# Side-chain replacements in a minibinder against FliS

The binder covers a helical surface of FliS, a flagellar secretion chaperone from Bacillota. Leucine, methionine and proline form its hydrophobic centre, bordered by a tyrosine and by polar and charged residues.

Target sequence: MALPGAYAQYNNSKVLTASPAELTLMLYDGAIKFCNIAEMAVEKSDVPKAHENIRKVQNIIGYLHSTLDMKYEVSKDFDNIYTYLERRLVEANVKKDKEILEEINTHLHAIRDNWKEVMKAGAKKGND

Starting binder, 76 residues: MAEVERLISMMKKLIAGDGDPAVAREILRELRSFLRRSRAAGASPEFIRLIKFMIKVHKALFFEPDEVSDREDDAN

Predicted starting complex, target first:
């Protein structure tokens, strides 16, 4: 078996490299899901459900904000976006305002789509 | 490796579904068991950091900050 060790090492390296990016994408997907649920809950005047799901979005954004490595220039853009979203989430939860939640949802989709492009660039780099 | 991919898949399915709290707690227990077994097996520091990150992401998705303890997860 000419290359079993090298093949295993190569596969382990790809898994370890790809997994943190995939986990971050899961956080964006979760935030979008909870925001969608909160929007529907507001529309149905289900205040407890809206509150619960807005708090879940706040939890995810707060976590992502706390993990930023500010030595990278792009992190300044994420810091600004997360700061804005945290403020709007508080206002959305206080007012139970569907339009603010729709605005937040638009930003969440934009961030997630940007992250997916970063992941695609990283995958190609590993092959070349 | 297969276990990392399986656990990530389980987390994705929970996100796509209704986020059943009982399933979320079961997955947390599996992640913690995996961390313990990996430490006992002498897994690389990089691999241990990956499992710890999986736990942190899972907690952010399905638990409030004060709902579960961090003490067990941060033990060396």
């Amino acid at each position: 078996m000419a290359l079993p060790g090298a093949y295993a090492q190569y596969n382990n390296s790809k898994v370890l490299t790809a997994s943190p990016a995939e986990l971050t994408l899961m956080l964006y997907d979760g935030a979008i899901k909870f925001c969608n649920i909160a929007e529907m809950a507001v529309e149905k005047s289900d205040v407890p459900k809206a509150h619960e799901n807005i708090r879940k979005v706040q939890n995810i954004i707060g976590y992502l904000h706390s993990t930023l490595d500010m030595k990278y220039e792009v992190s300044k853009d994420f810091d600004n976006i997360y700061t804005y979203l945290e403020r709007r989430l508080v206002e959305a939860n206080v007012k139970k305002d569907k339009e603010i939640l729709e605005e937040i949802n638009t930003h969440l989709h934009a961030i997630r789509d940007n992250w997916k492009e970063v992941m695609k660039a990283g995958a190609k780099k590993g092959n070349d | 490796m297969a276990e990392v991919e399986r656990l990530i898949s389980m987390m994705k399915k929970l996100i796509a579904g209704d986020g059943d709290p009982a399933v979320a707690r079961e997955i947390l227990r599996e992640l913690r068991s995996f961390l313990r077994r990996s430490r006992a097996a002498g897994a690389s520091p990089e691999f241990i950091r990956l499992i710890k990150f999986m736990i942190k992401v899972h907690k952010a998705l399905f638990f409030e900050p004060d709902e579960v303890s961090d003490r067990e997860d941060d033990a060396n």

The binder's first helix lies against target Met26, while its third runs from target Leu16 across Leu23 and Leu27 to Tyr63. All structures and effects on binding come from computation, not experiment. Each candidate is made from and compared with the reference, the best design so far.

## Isoleucine 15 to glutamate

Binder Ile15 rests on target Met26 and makes a backbone hydrogen bond to Lys33. Glutamate here is predicted to weaken binding greatly. No reliable complex emerges, perhaps because a carboxylate is costly to bury beside methionine.

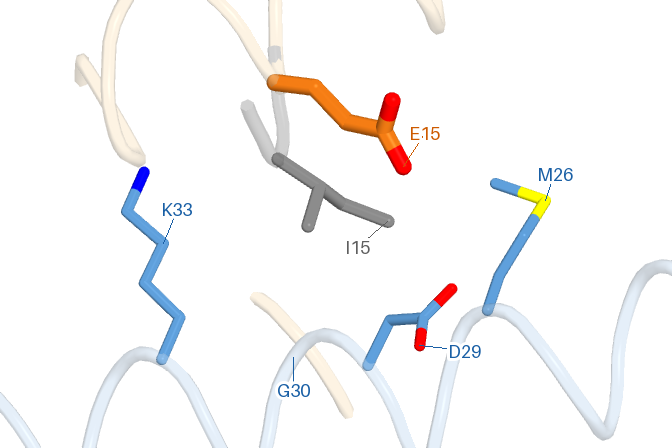
Isoleucine 15 (gray) to glutamate (orange), overlaid on the reference pose, with target Met26, Asp29, Gly30 and Lys33 (blue). These views use one predicted model apiece and draw its polar contacts as dashes; a bond that most other predictions lack is treated as absent in the text.

## Methionine 11 to isoleucine, phenylalanine 47 to valine, leucine 50 to tryptophan

Binder Met11 touches target Met26, Phe47 grazes Leu16, and Leu50 covers Leu16, Ser19 and Pro20. The variant is expected to bind worse. Ile11 keeps its partner, Val47 loses contact, and Trp50 trades target Leu16 for Leu23. Backbone hydrogen bonds to target Asn59 disappear, suggesting a disturbance along the third helix that cannot be assigned to one replacement.

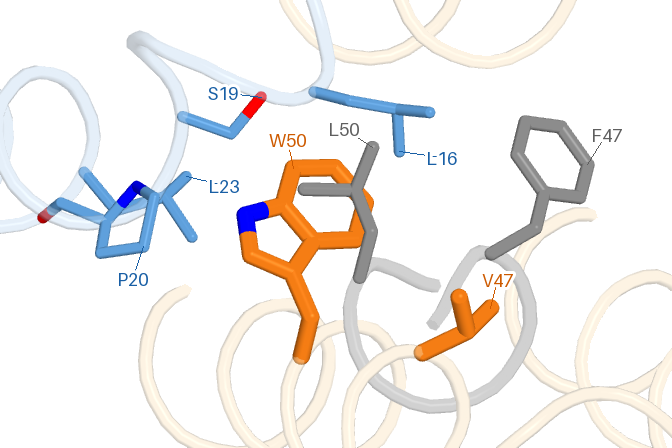
Leucine 50 to tryptophan and phenylalanine 47 to valine, with target Leu16, Ser19, Pro20 and Leu23.

## Glycine 17 to tyrosine, glycine 19 to glutamine, phenylalanine 63 to asparagine

In the binder's loops, Gly17 and Phe63 make backbone hydrogen bonds to target Lys33 and Asn59 respectively, while Gly19 has no stable contact. The prediction is a far poorer binder than the reference. Its placement is uncertain; the loop may need backbone angles that glycine allows, though the replacements are not separated.

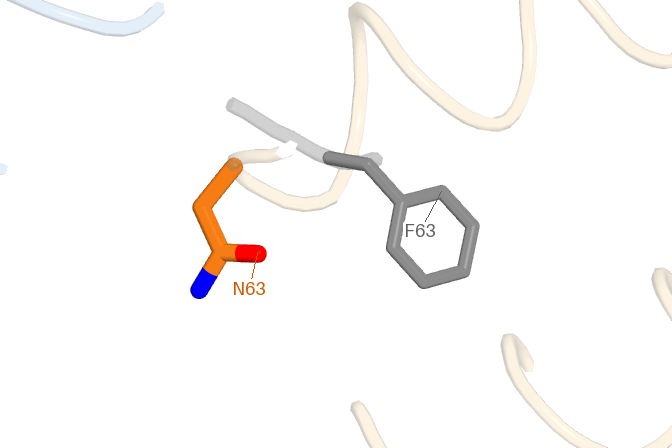
Phenylalanine 63 to asparagine, overlaid on the reference pose.

## Glutamate 46 to tyrosine

Glu46, in the binder's third helix, only brushes target Leu16. The binder bearing tyrosine is predicted to underperform the reference by a wide margin. It finds no dependable pose, which so light an original contact does not explain.

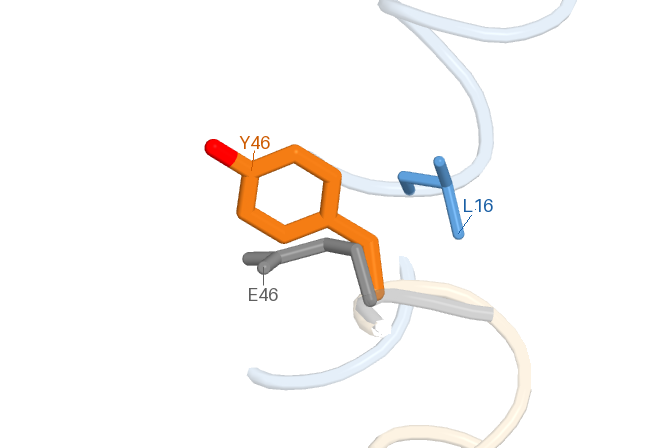
Glutamate 46 to tyrosine, overlaid on the reference pose beside target Leu16.

## Phenylalanine 53 to leucine

Binder Phe53 spans target Pro20, Leu23 and Tyr63. Leucine sharply weakens predicted binding. The complex is poorly defined, possibly because leucine's shape fits badly where the flat ring lay.

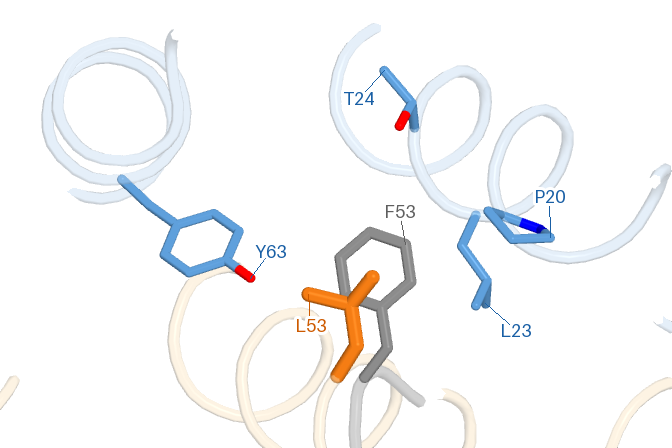
Phenylalanine 53 to leucine, overlaid on the reference pose near target Pro20, Leu23 and Tyr63.

## Methionine 54 to isoleucine, valine 57 to phenylalanine, glutamate 64 to glutamine

Binder Met54 and Val57 meet target Leu23, Val57 also touches Leu27, and Glu64 forms a salt bridge with target Arg55. This variant is expected to bind much worse. It cannot be placed reliably; crowding at the centre or loss of the charge pair could contribute.

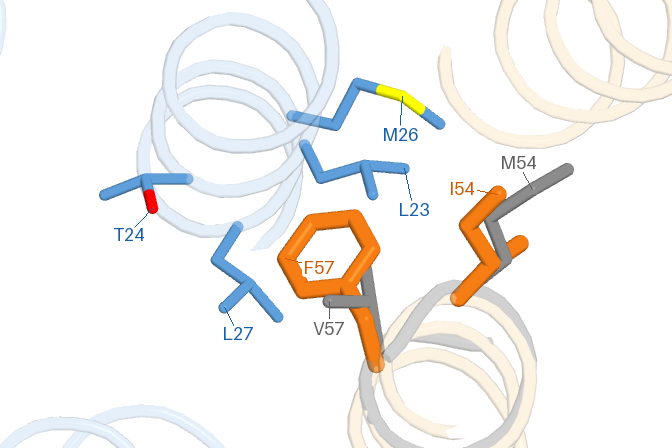
Valine 57 to phenylalanine and methionine 54 to isoleucine, overlaid near target Leu23, Met26 and Leu27.

## Leucine 61 to phenylalanine

Binder Leu61 lies against target Met26 and Leu27. With phenylalanine, the model indicates a much poorer binder than the reference. No clear pose results, suggesting that the ring is too bulky here.

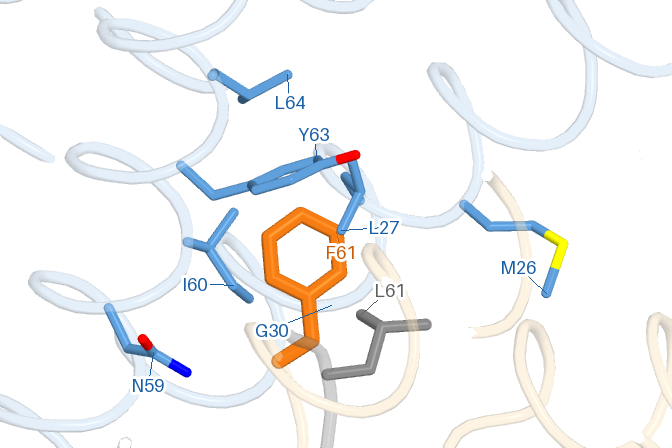
Leucine 61 to phenylalanine, overlaid near target Met26, Leu27, Gly30 and Ile60.

## Lysine 12 to asparagine, valine 57 to glutamine, phenylalanine 63 to tyrosine

Binder Lys12 pairs with target Glu22 and touches Met26, Val57 meets Leu23 and Leu27, and Phe63 has its backbone bond to Asn59. The binder bearing these replacements is computed to fall far below the reference. Its position is unresolved, with a lost salt bridge and a buried polar amide both plausible causes.

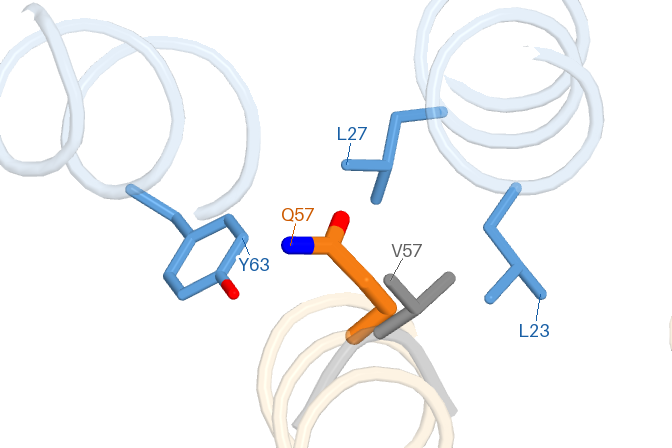
Valine 57 to glutamine, overlaid near target Leu23, Leu27 and Tyr63.

## Valine 57 to alanine

Binder Val57 sits on target Leu23 and Leu27. Alanine is predicted to weaken binding severely. It makes no lasting contact, and the binder shifts, loosening from target Leu16, Asn59 and Tyr63 and bringing its Glu64 near the like-charged target Glu52. Valine's methyl groups apparently help seat the helix.

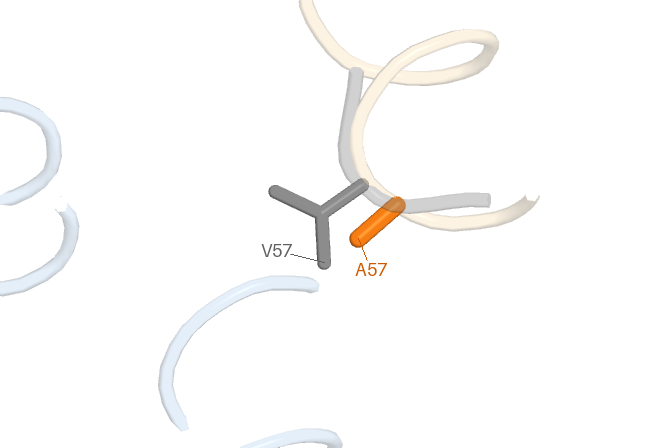
Valine 57 to alanine, with the reference binder overlaid on the candidate's pose.

## Isoleucine 15 to leucine, histidine 58 to alanine, glutamate 64 to lysine

Binder Ile15 contacts target Met26 and Lys33, His58 has no regular partner on FliS, and Glu64 pairs with Arg55. The variant is expected to bind far worse. No trustworthy complex forms; lysine may repel target Arg55, but its effect is not isolated.

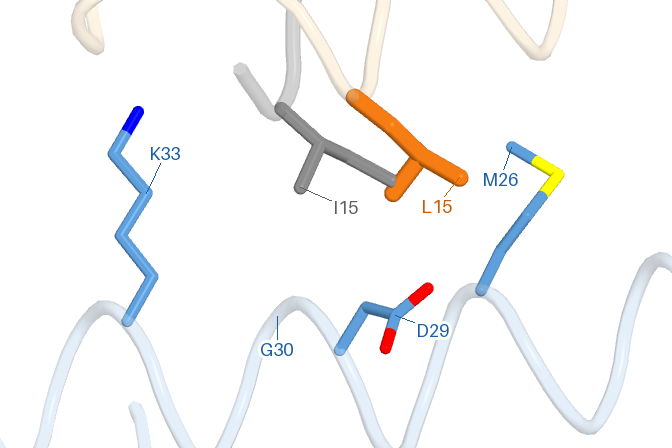
Isoleucine 15 to leucine, overlaid near target Met26, Asp29, Gly30 and Lys33.

## Phenylalanine 53 to isoleucine

This replacement removes the binder's ring from target Pro20, Leu23 and Tyr63. The prediction is a better binder, which becomes the reference. Ile53 only skims Leu23 and Tyr63, but binder Ile8 now reaches Leu23 and Val57 reaches Tyr63. Since leucine fares badly here, the gain may reflect repacking around isoleucine's particular branching rather than its smaller size.

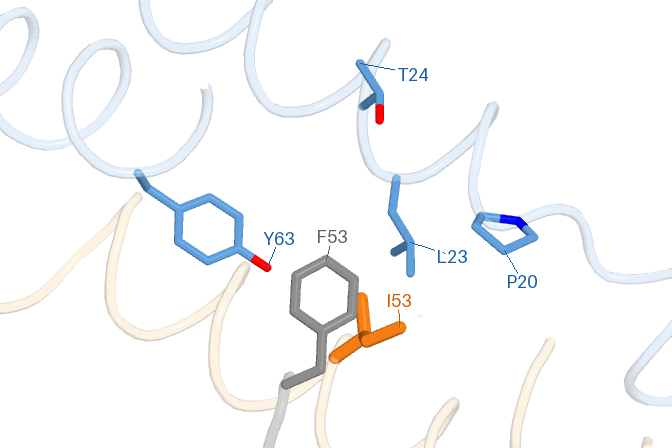
Phenylalanine 53 to isoleucine, with target Pro20, Leu23, Thr24 and Tyr63.

## Alanine 41 to tryptophan

Ala41, in the binder's second helix, has no persistent target contact. The binder bearing tryptophan is predicted to perform like the reference, which is retained. Trp41 likewise finds no steady partner, probably explaining the indifference, although binder Lys12 loses its packing against target Glu22.

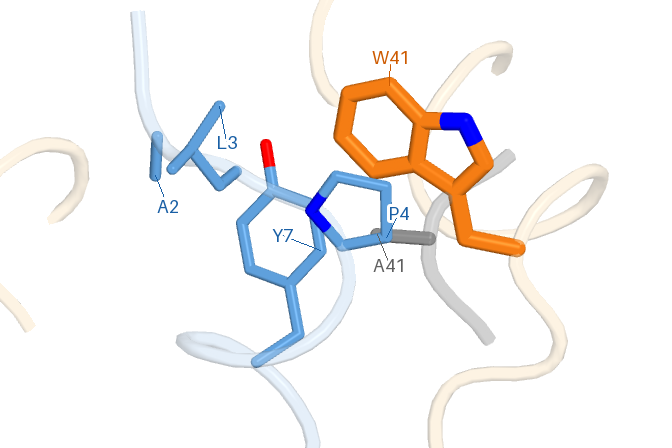
Alanine 41 to tryptophan, with target Ala2, Leu3, Pro4 and Tyr7.

## Methionine 1 to glutamate

Binder Met1 touches target Val15 in the starting design but has no stable contact in the current reference. Glutamate greatly weakens modelled binding. The pose becomes uncertain, and the contacts offer no explanation.

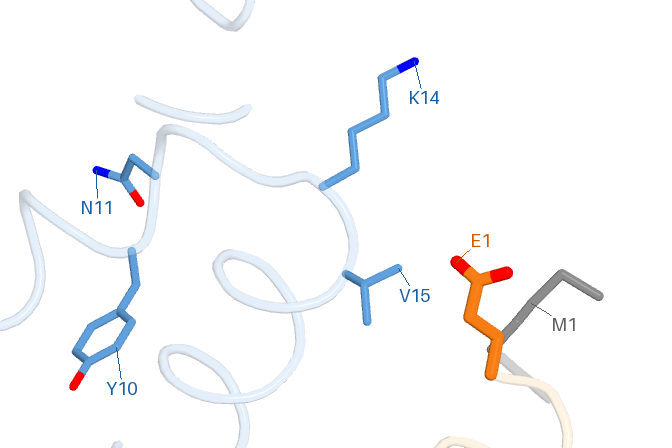
Methionine 1 to glutamate, with target Tyr10, Asn11, Lys14 and Val15.

## Lysine 12 to isoleucine

Binder Lys12 lies along target Met26 and Glu22, forming a salt bridge with the latter. The isoleucine variant is expected to bind much worse. Ile12 keeps only Met26, and binder Ile8 leaves target Leu23, so the charge pair may help anchor the first helix.

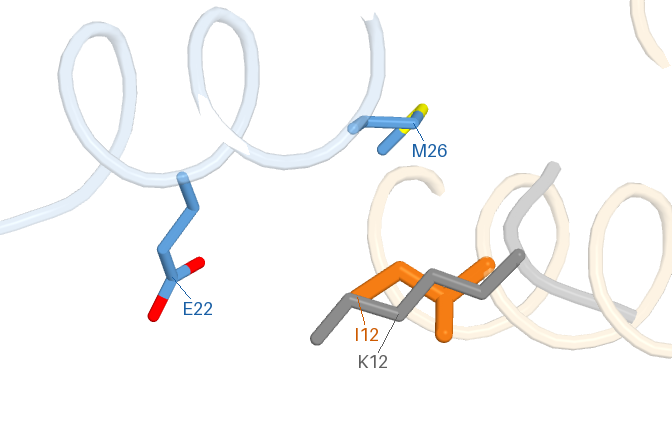
Lysine 12 to isoleucine, with target Glu22 and Met26.

## Leucine 14 to isoleucine, aspartate 18 to glutamate, glutamate 64 to lysine

Binder Leu14 and Asp18 lightly touch target Lys33, while Glu64 pairs with Arg55. The computed result is a far poorer binder than the reference. It has no settled pose; charge reversal is again a suspect, though again not tested alone.

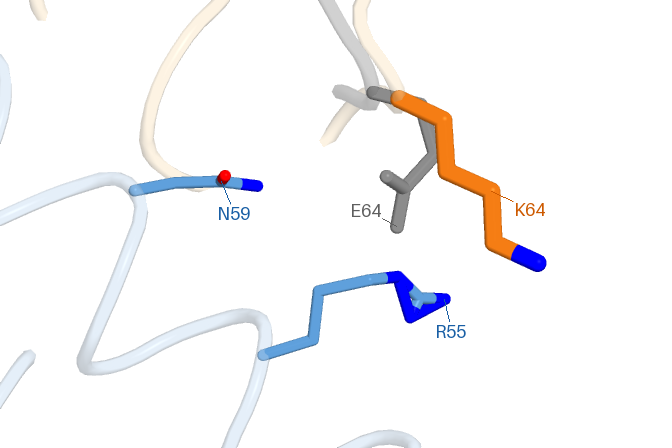
Glutamate 64 to lysine, overlaid near target Arg55 and Asn59.

## Isoleucine 8 to alanine

Ile8 extends from the binder's first helix to target Leu23. The binder bearing alanine is predicted to trail the reference badly. Its placement is unreliable, presumably because a methyl group cannot fill the space beside that leucine.

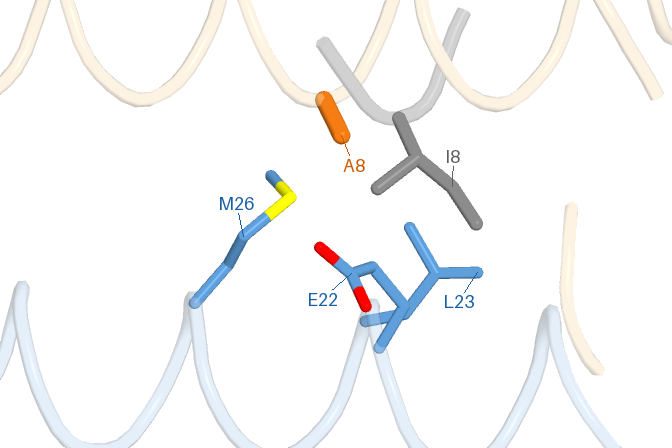
Isoleucine 8 to alanine, with target Glu22, Leu23 and Met26.

## Alanine 60 to leucine

Ala60, late in the binder's third helix, touches target Tyr63. Leucine strengthens predicted binding and joins Ile53 in the new reference. It reaches target Leu27 and Asn59 as well as Tyr63, apparently filling room that alanine leaves empty. Among other adjustments, binder Ile15 moves from target Met26 to Gly30 and Lys33.

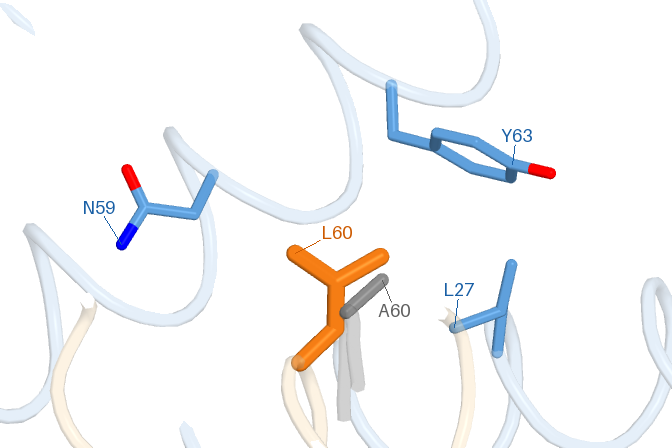
Alanine 60 to leucine, with target Leu27, Asn59 and Tyr63.

## Isoleucine 15 to leucine, isoleucine 53 to phenylalanine, aspartate 74 to asparagine

Binder Ile15 contacts target Gly30 and Lys33, Ile53 grazes Leu23 and Tyr63, and Asp74 in the fourth helix has no stable contact. The variant is expected to bind better and becomes the reference. Leu15 lies on target Asp29 and Gly30, keeping the backbone bond to Lys33; Phe53 again covers Pro20, Leu23 and Tyr63; Asn74 stays unengaged. Fuller packing may explain the gain, but no single replacement can be credited.

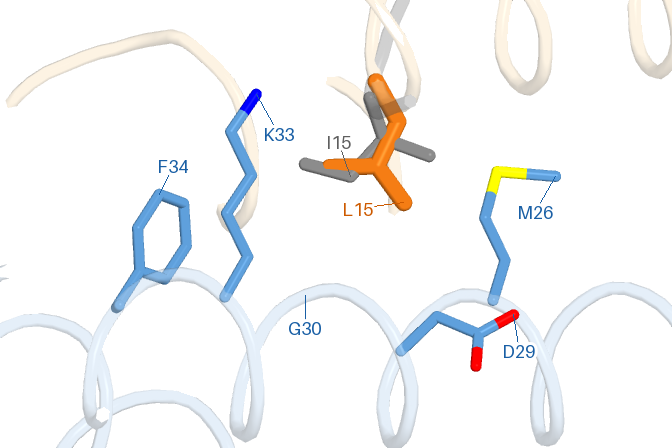
Isoleucine 15 to leucine, with target Met26, Asp29, Gly30, Lys33 and Phe34.

## The resulting design

This last candidate is the best overall, with far better predicted binding than the start and a confidently modelled interface. It differs from the start by Leu15, Leu60 and Asn74.

Final sequence: MAEVERLISMMKKLLAGDGDPAVAREILRELRSFLRRSRAAGASPEFIRLIKFMIKVHKLLFFEPDEVSDREDNAN

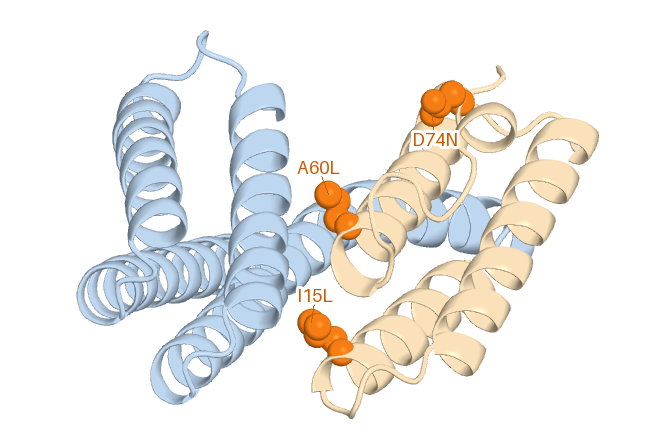
The final complex, with FliS pale blue, the binder pale orange and side chains differing from the start as orange spheres.

## What FliS wants from a binder

The predictions favor closely fitted hydrophobic side chains over target Leu23, Met26, Leu27 and Tyr63. On the binder's third helix, these are valine at 57 and leucine at 60 and 61, supported by Leu50 and Met54. Position 53 accepts phenylalanine or isoleucine, depending perhaps on its neighbours. On the first helix, the favored residues are Ile8 against target Leu23, Met11 against Met26, a positive Lys12 opposite Glu22, and leucine or isoleucine at 15.

The predictions argue against shrinking binder positions 8 or 57 to alanine, placing glutamate at 1 or 15, or introducing isoleucine at 12, tyrosine at 46, leucine at 53 or phenylalanine at 61. Keeping the loop glycines and Glu64 is prudent but less certain: they change only in combinations, and Glu64 ends near target Glu52 without its salt bridge. Added bulk is favored where the interface appears to have room, as at position 60.